Scientist: How does a small helical binder hold a surface where greasy and aromatic side chains lie among so many acids? The target is a halobacterial output domain-containing protein from Halobacteria.

Target: MVGTTLAELRDRIETLASSDGEYYLVCARTGDRPVPAAEARFDSRSTAQRAARATERYRRALRRYDPRLPHYDVVVCQAVEPRVTGERPAGDSTDEGAPADTGSGDASAEPTRRRRIDFCHSVAAAVFETLSAAGHDAVESAVMDTYFDLAETVDDLDDLCVCLLESMATELDRRLTPDERADVLADAAGRLPPVESGRRPIPAAFSHLRDRGLLDGYVESPPSASTDGGTRSVVVRLSGYALSPRNGRLPVLPLVLALYRGAGDGPPAALRAVHVDGDWRLTLVYTRDGGPEELASVPIRSAL

Starting binder: MSRERREARRLFFRVSIIFAPYEDFENQSYRRFRSLDDGELERFRRLAEEALDTGDASALRDFLR

In silico complex, binder last:
């Protein structure tokens, strides 16, 4: 994981803490002590400021899982002698955790865009850390080279993170064998938050992507009555899918990771795509005999 | 490309993925990173490792401005 885990952030705050410290952290708006540093003390203002930033990062990471969680304006306070003559100065000198909005003005669209950016970076981090741990240096280098090229030319963070996932899918398909790719995807999925249960695995995966802003909607076709000796097909039509085709292939990296992460049968043995009136129609094929082949991106078939 | 430059590129990629959504760690930071000489590259590495350790990229962001 390129990103720092919640457990690592808690450990970092604990390392900074000293039971005899005179400084502690509060939320400027409420006076509450912020989890995970609620009972922590620190020896110096600079150490406490480092802990405050780690605490804010911890709170920000929690919001990736639940964006409705409040922002905490974490500030450093100094404990005074028991004979305090007054309260510490009012928080005018404290930095409010004011929204980091750049002033775009469209509040209804901003949460979806932020969720998409957060999710794309989480996927990218999971895949990159897996490539690094497994020693896939050529794939790792190719992904980094492509990211650097994109960073030169793509100005919008939304577009950059989507383009990164498109490029990762291409490099995984181009440079790994099917077995290596399956191992990387399964391991990367283990680094991601769980897909919510309570639905059949296929609807759960597509709802997961919709809730993260990678597609607007999906419709699963009614099951066909025909079966072919243990072969099962599921057809799903996607609207508003965020990733674009490359070299005749549709990148499906986030979808496949969601299928690996879910409770179901995992990814299909084969996945095919047809472009239909601005939508994508995916056919997921499950067989007993087939192993996964092209799981990070899939061939686009002609409608003819 | 030297080993030092290769390791710095890997480090830059990591900090970009981690901090871009939370800090104004924008695309022009890559252009600045590409322009660093060997001495600046060493300072970049220390700042990036410190950012990863502490979770605070403000000094790194200012350096890459």

Colleague: It has to cover the nonpolar patches while accommodating the charges around them. Every structure and change in binding here is a prediction, not a measurement. Each variant is compared with the template, the best design so far.

Scientist: Take the binder's E23→D. E23 sits in a loop, with no lasting target contact.

Colleague: The ranking hardly moves, so E23 stays. D23 only grazes the target's R114.

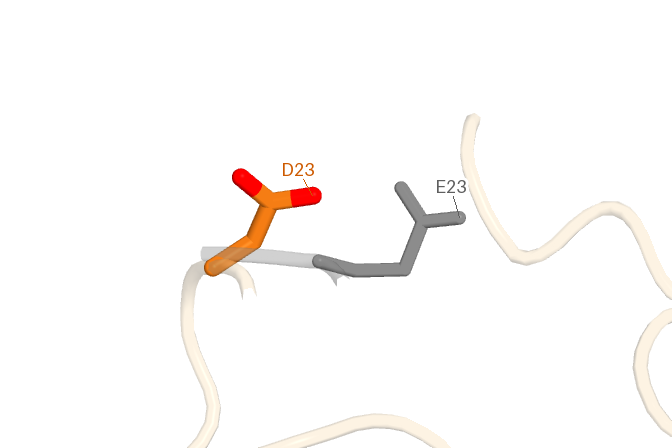
E23→D, with the old side chain gray and the new one orange; target residues, blue in close-ups, are too distant to appear here. Dashes in these pictures mark polar contacts in a single prediction; only those that persist from model to model count as bonds in the text.

Scientist: What about R9→V? In the binder's first helix, R9 forms a salt bridge with the target's D145 and rests against F148.

Colleague: That variant ranks lower and has no reliable pose. Valine lacks both charge and reach, which probably costs it those contacts.

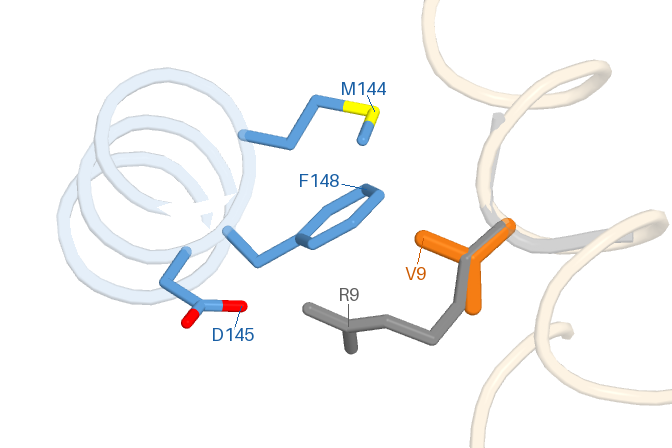
R9→V beside target residues M144, D145 and F148.

Scientist: And R14→F? On the same helix, R14 pairs with the target's E129.

Colleague: It ranks lower, with its placement uncertain. A phenyl ring cannot form a salt bridge, the likely problem.

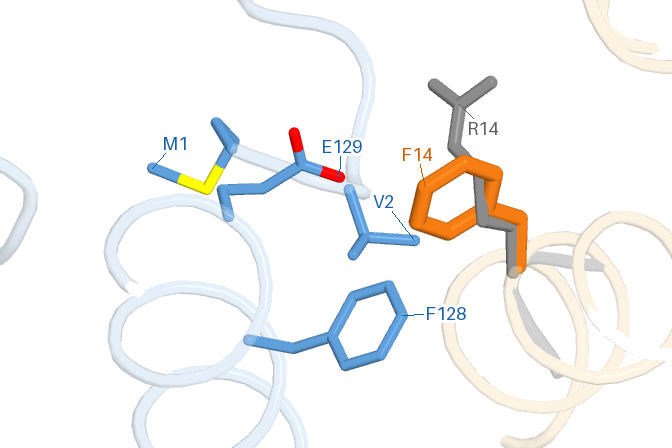
R14→F with target residues M1, V2, F128 and E129.

Scientist: S58, in the binder's fourth helix, has no steady partner on the target. What does S58→D do?

Colleague: The rank is about level, and the template stands. The pose shifts, but D58 finds no steady partner either.

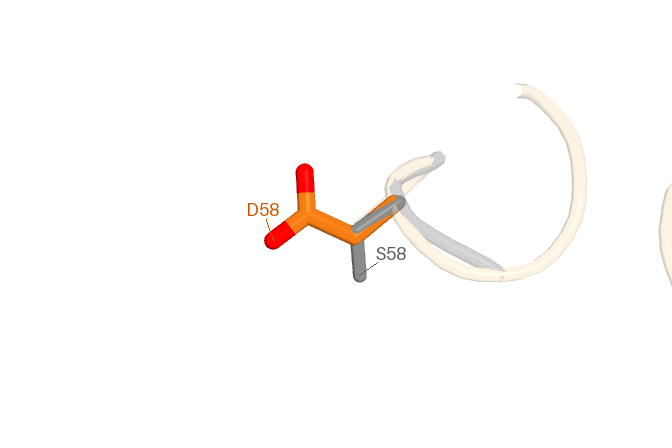
S58→D, with no target residue close enough to draw.

Scientist: How does I17→A fare? I17, in the first helix, lies against the target's A125.

Colleague: It ranks lower, and the binder cannot be placed with confidence. Alanine is presumably too short to fill the space over such a small target residue.

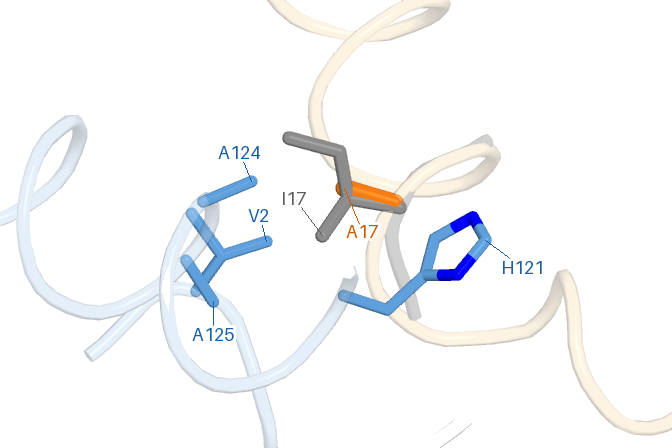
I17→A with target residues V2, H121, A124 and A125.

Scientist: Suppose the swap is R14→Y, again at the arginine that pairs with E129.

Colleague: This also ranks lower, without a dependable pose. Tyrosine can donate a hydrogen bond, but both aromatic results suggest that the positive charge matters.

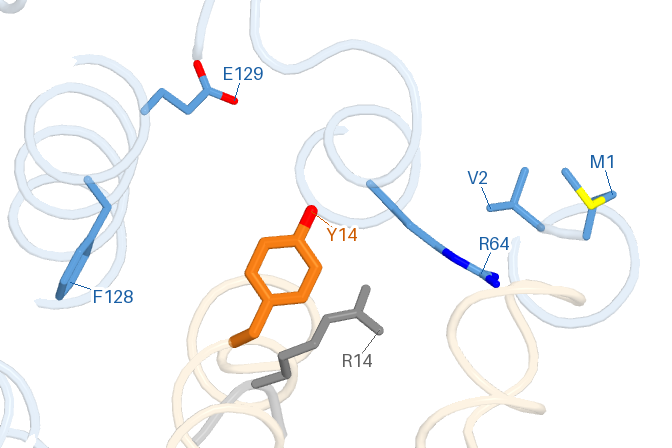
R14→Y with target residues M1, V2, R64, F128 and E129.

Scientist: What of L52→E? L52 is in the binder's third helix and makes no regular target contact.

Colleague: It ranks much the same and is not kept. Its pose is doubtful, so I wouldn't conclude that the charge is harmless.

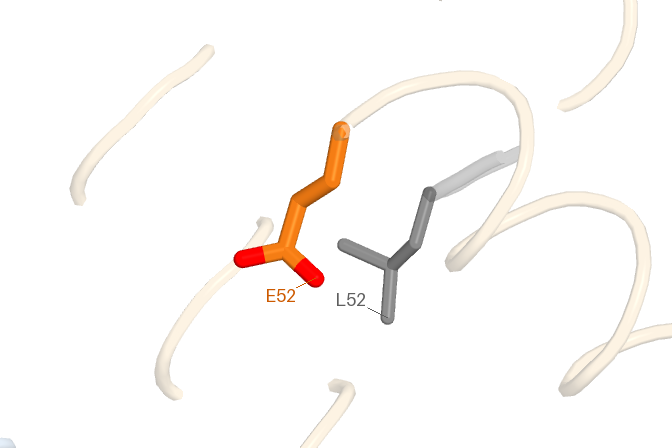
L52→E, with no target residue near enough to show.

Scientist: Back at the loop glutamate with no lasting contact, what about E23→V?

Colleague: The rank is essentially unchanged, though the pose is uncertain. Neither replacement gives a reason to drop E23.

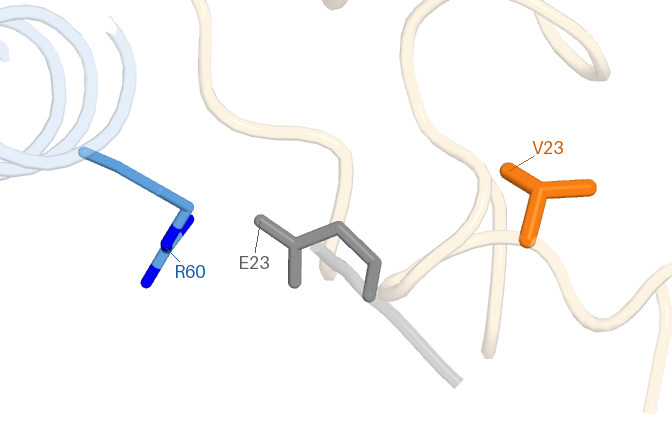
E23→V with target residue R60.

Scientist: Consider F13→Y. From the first helix, F13 nestles among the target's F128, M144, Y147 and L164.

Colleague: The variant ranks lower and yields no trustworthy pose. The added hydroxyl may crowd this largely nonpolar pocket, or be buried without a hydrogen-bond partner.

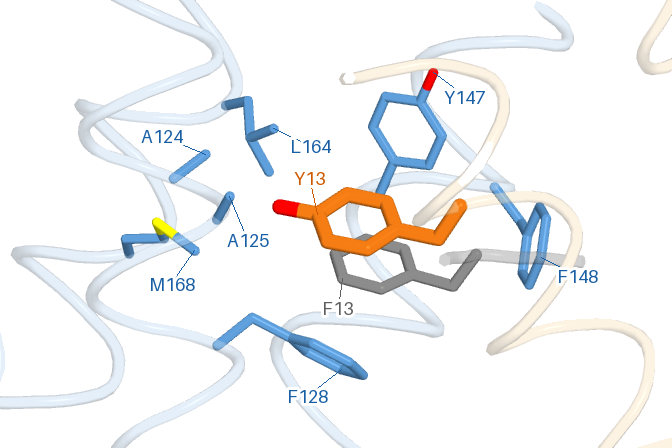
F13→Y among target residues including F128, Y147, L164 and M168.

Scientist: And N27→Y, in the second helix? N27 just brushes the target's A151, V154 and D155.

Colleague: There is no real change in rank, so N27 remains. The pose moves, and the larger ring finds no consistent contact.

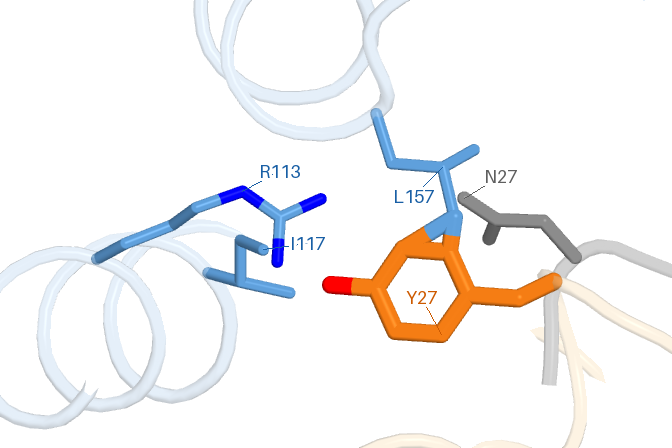
N27→Y with target residues R113, I117 and L157.

Scientist: How about A20→V? A20, at the end of the first helix, makes glancing contact with the target's H121 and L157.

Colleague: It ranks far higher and becomes the template. V20 sits against H121, its extra methyl groups probably filling a gap. The pose also shifts: the binder's N27 gains a hydrogen bond to the backbone of A151, and both N27 and R34 settle against the target's E152. Some of the benefit may come from that reseating.

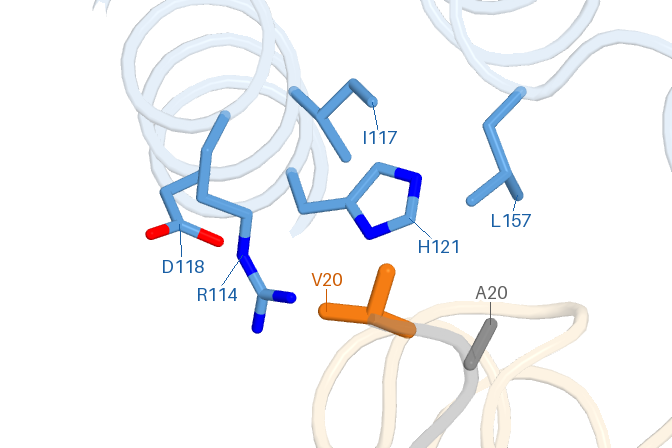
A20→V with target residues R114, I117, D118, H121 and L157.

Scientist: With V20 now against H121, what does V20→D do?

Colleague: That ranks far lower, with no convincing pose, so V20 stays. Aspartate is similar in size, but shielding its charge from water here is probably costly.

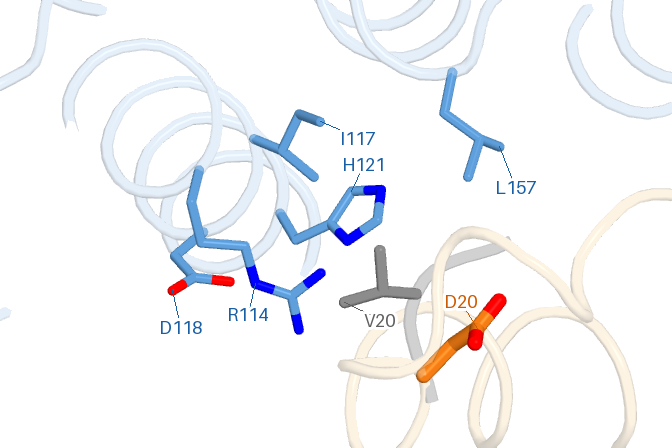
V20→D with target residues R114, I117, D118, H121 and L157.

Scientist: In this template, I17 touches the target's H121, A124 and A125. What happens with I17→L?

Colleague: The variant ranks higher and is the new template. L17 keeps all three contacts and adds a hydrogen bond with H121 that involves the backbone. In the binder's loop, P21 gains contact with the target's I117, and Y22 with R114, although the binder's R34 comes near the like-charged R83. Leucine retains the bulk that alanine lacked, and its different branching may seat the helix better.

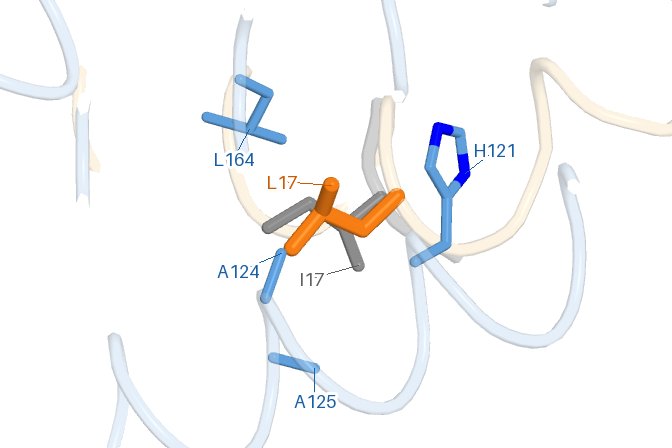
I17→L with target residues H121, A124, A125 and L164.

Scientist: What about R9→K? R9 now lies along the target's M144 and F148 while pairing with D145.

Colleague: It ranks far lower. K9 keeps D145 and F148 but loses M144, and the binder's R10 loses its salt bridge to D137. R34 also moves off R83. Charge alone appears insufficient; arginine's broad, flat tip may cover this surface better than either lysine or valine.

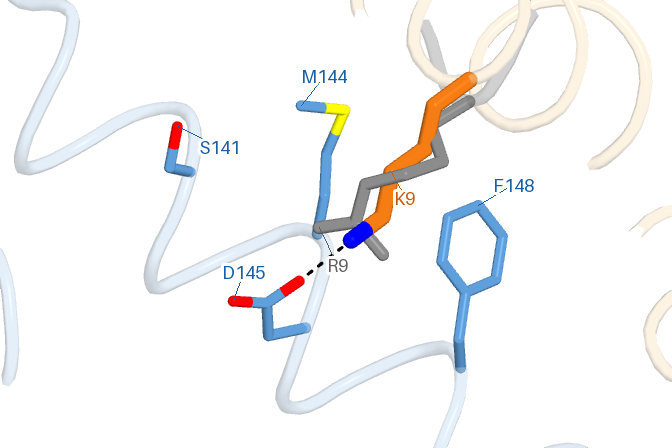
R9→K with target residues S141, M144, D145 and F148.

Scientist: Then Y30→L? From the second helix, Y30 covers the target's F148, A151 and E152.

Colleague: The rank is far lower. L30 still meets F148 and A151, but not E152. Elsewhere, the R10 bridge to D137, the L17 hydrogen bond and V20's contact with L157 disappear. The longer aromatic side chain may brace the whole binder.

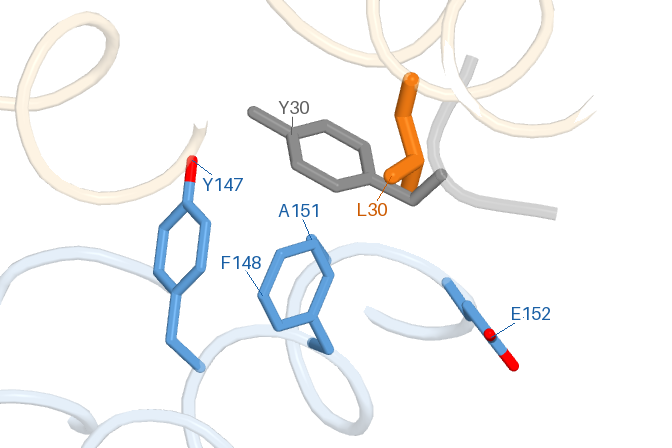
Y30→L with target residues Y147, F148, A151 and E152.

Scientist: S16, in the first helix, rests against the target's Y147. How does S16→A do?

Colleague: It ranks far lower. A16 still touches Y147, so the local contact doesn't explain the drop. The binder's F13 loses L164, and L17 loses its hold on H121, including the hydrogen bond. Perhaps the serine hydroxyl helps position the helix.

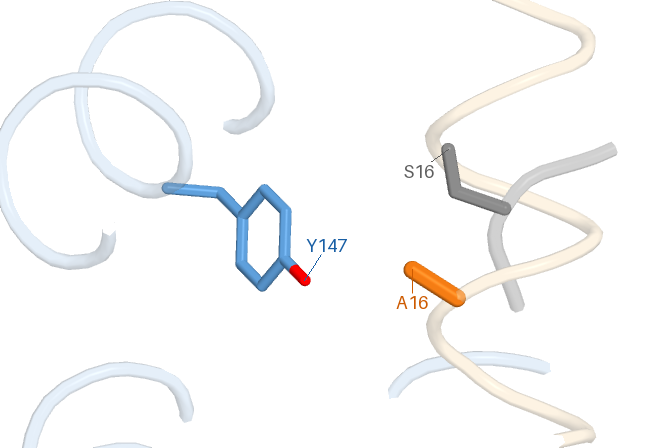
S16→A beside target residue Y147.

Scientist: And R10→K? This first-helix arginine bridges the target's D137 and E140, and leans on E140 and M144.

Colleague: This variant ranks far lower. K10 keeps the E140 bridge and M144 and picks up F128, but D137 is gone. F13 gains F148 and Y30 hydrogen-bonds to E152, while S16 loses Y147, P21 loses I117 and L17 loses its hydrogen bond. Lysine's single amino group probably spans two acids less well than arginine's forked tip.

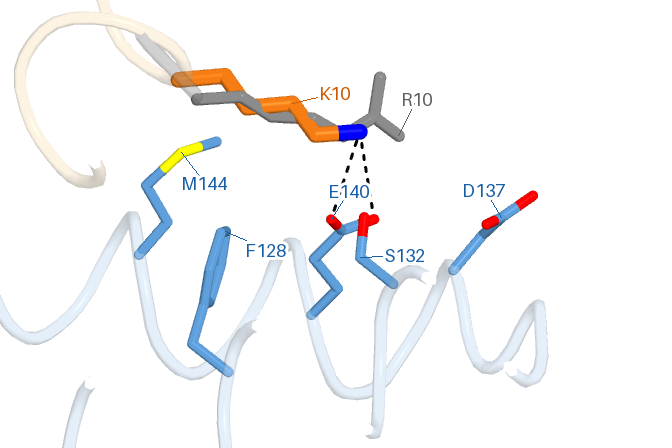
R10→K with target residues F128, S132, D137, E140 and M144.

Scientist: Which design comes out best overall?

Colleague: The one carrying A20→V and I17→L. It ranks far higher than the start, and its predicted interface is confident.

Final binder: MSRERREARRLFFRVSLIFVPYEDFENQSYRRFRSLDDGELERFRRLAEEALDTGDASALRDFLR

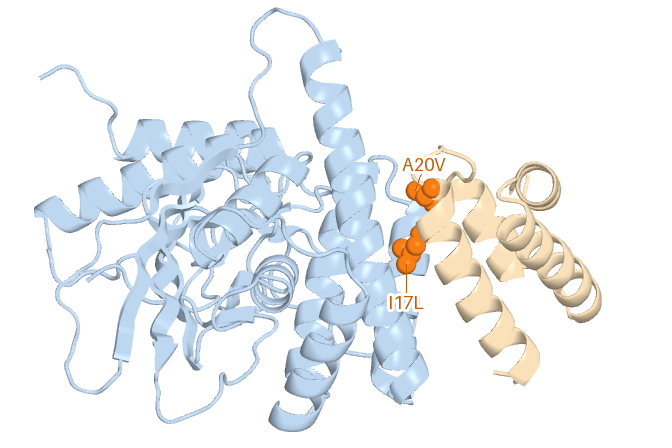
The final complex, with the target pale blue, the binder pale orange and the side chains that differ from the start as orange spheres.

Scientist: So what does this target want from a binder?

Colleague: The predictions favor a first helix with a snug, mostly nonpolar face. That means binder F13 in the pocket of F128, M144, Y147 and L164, S16 against Y147, L17 over H121, A124 and A125, and V20 against H121 and L157. Around that face they favor arginines, with R9 meeting the target's D145, R10 spanning D137 and E140, and R14 meeting E129. The second helix adds Y30 across F148, A151 and E152.

They disfavor shrinking the side chains at binder positions 17 and 30, adding a hydroxyl at 13 or removing one at 16, and placing an acid at 20. Uncharged replacements at 9 and 14 are also expected to weaken binding, as is lysine at 9 or 10, despite its matching charge.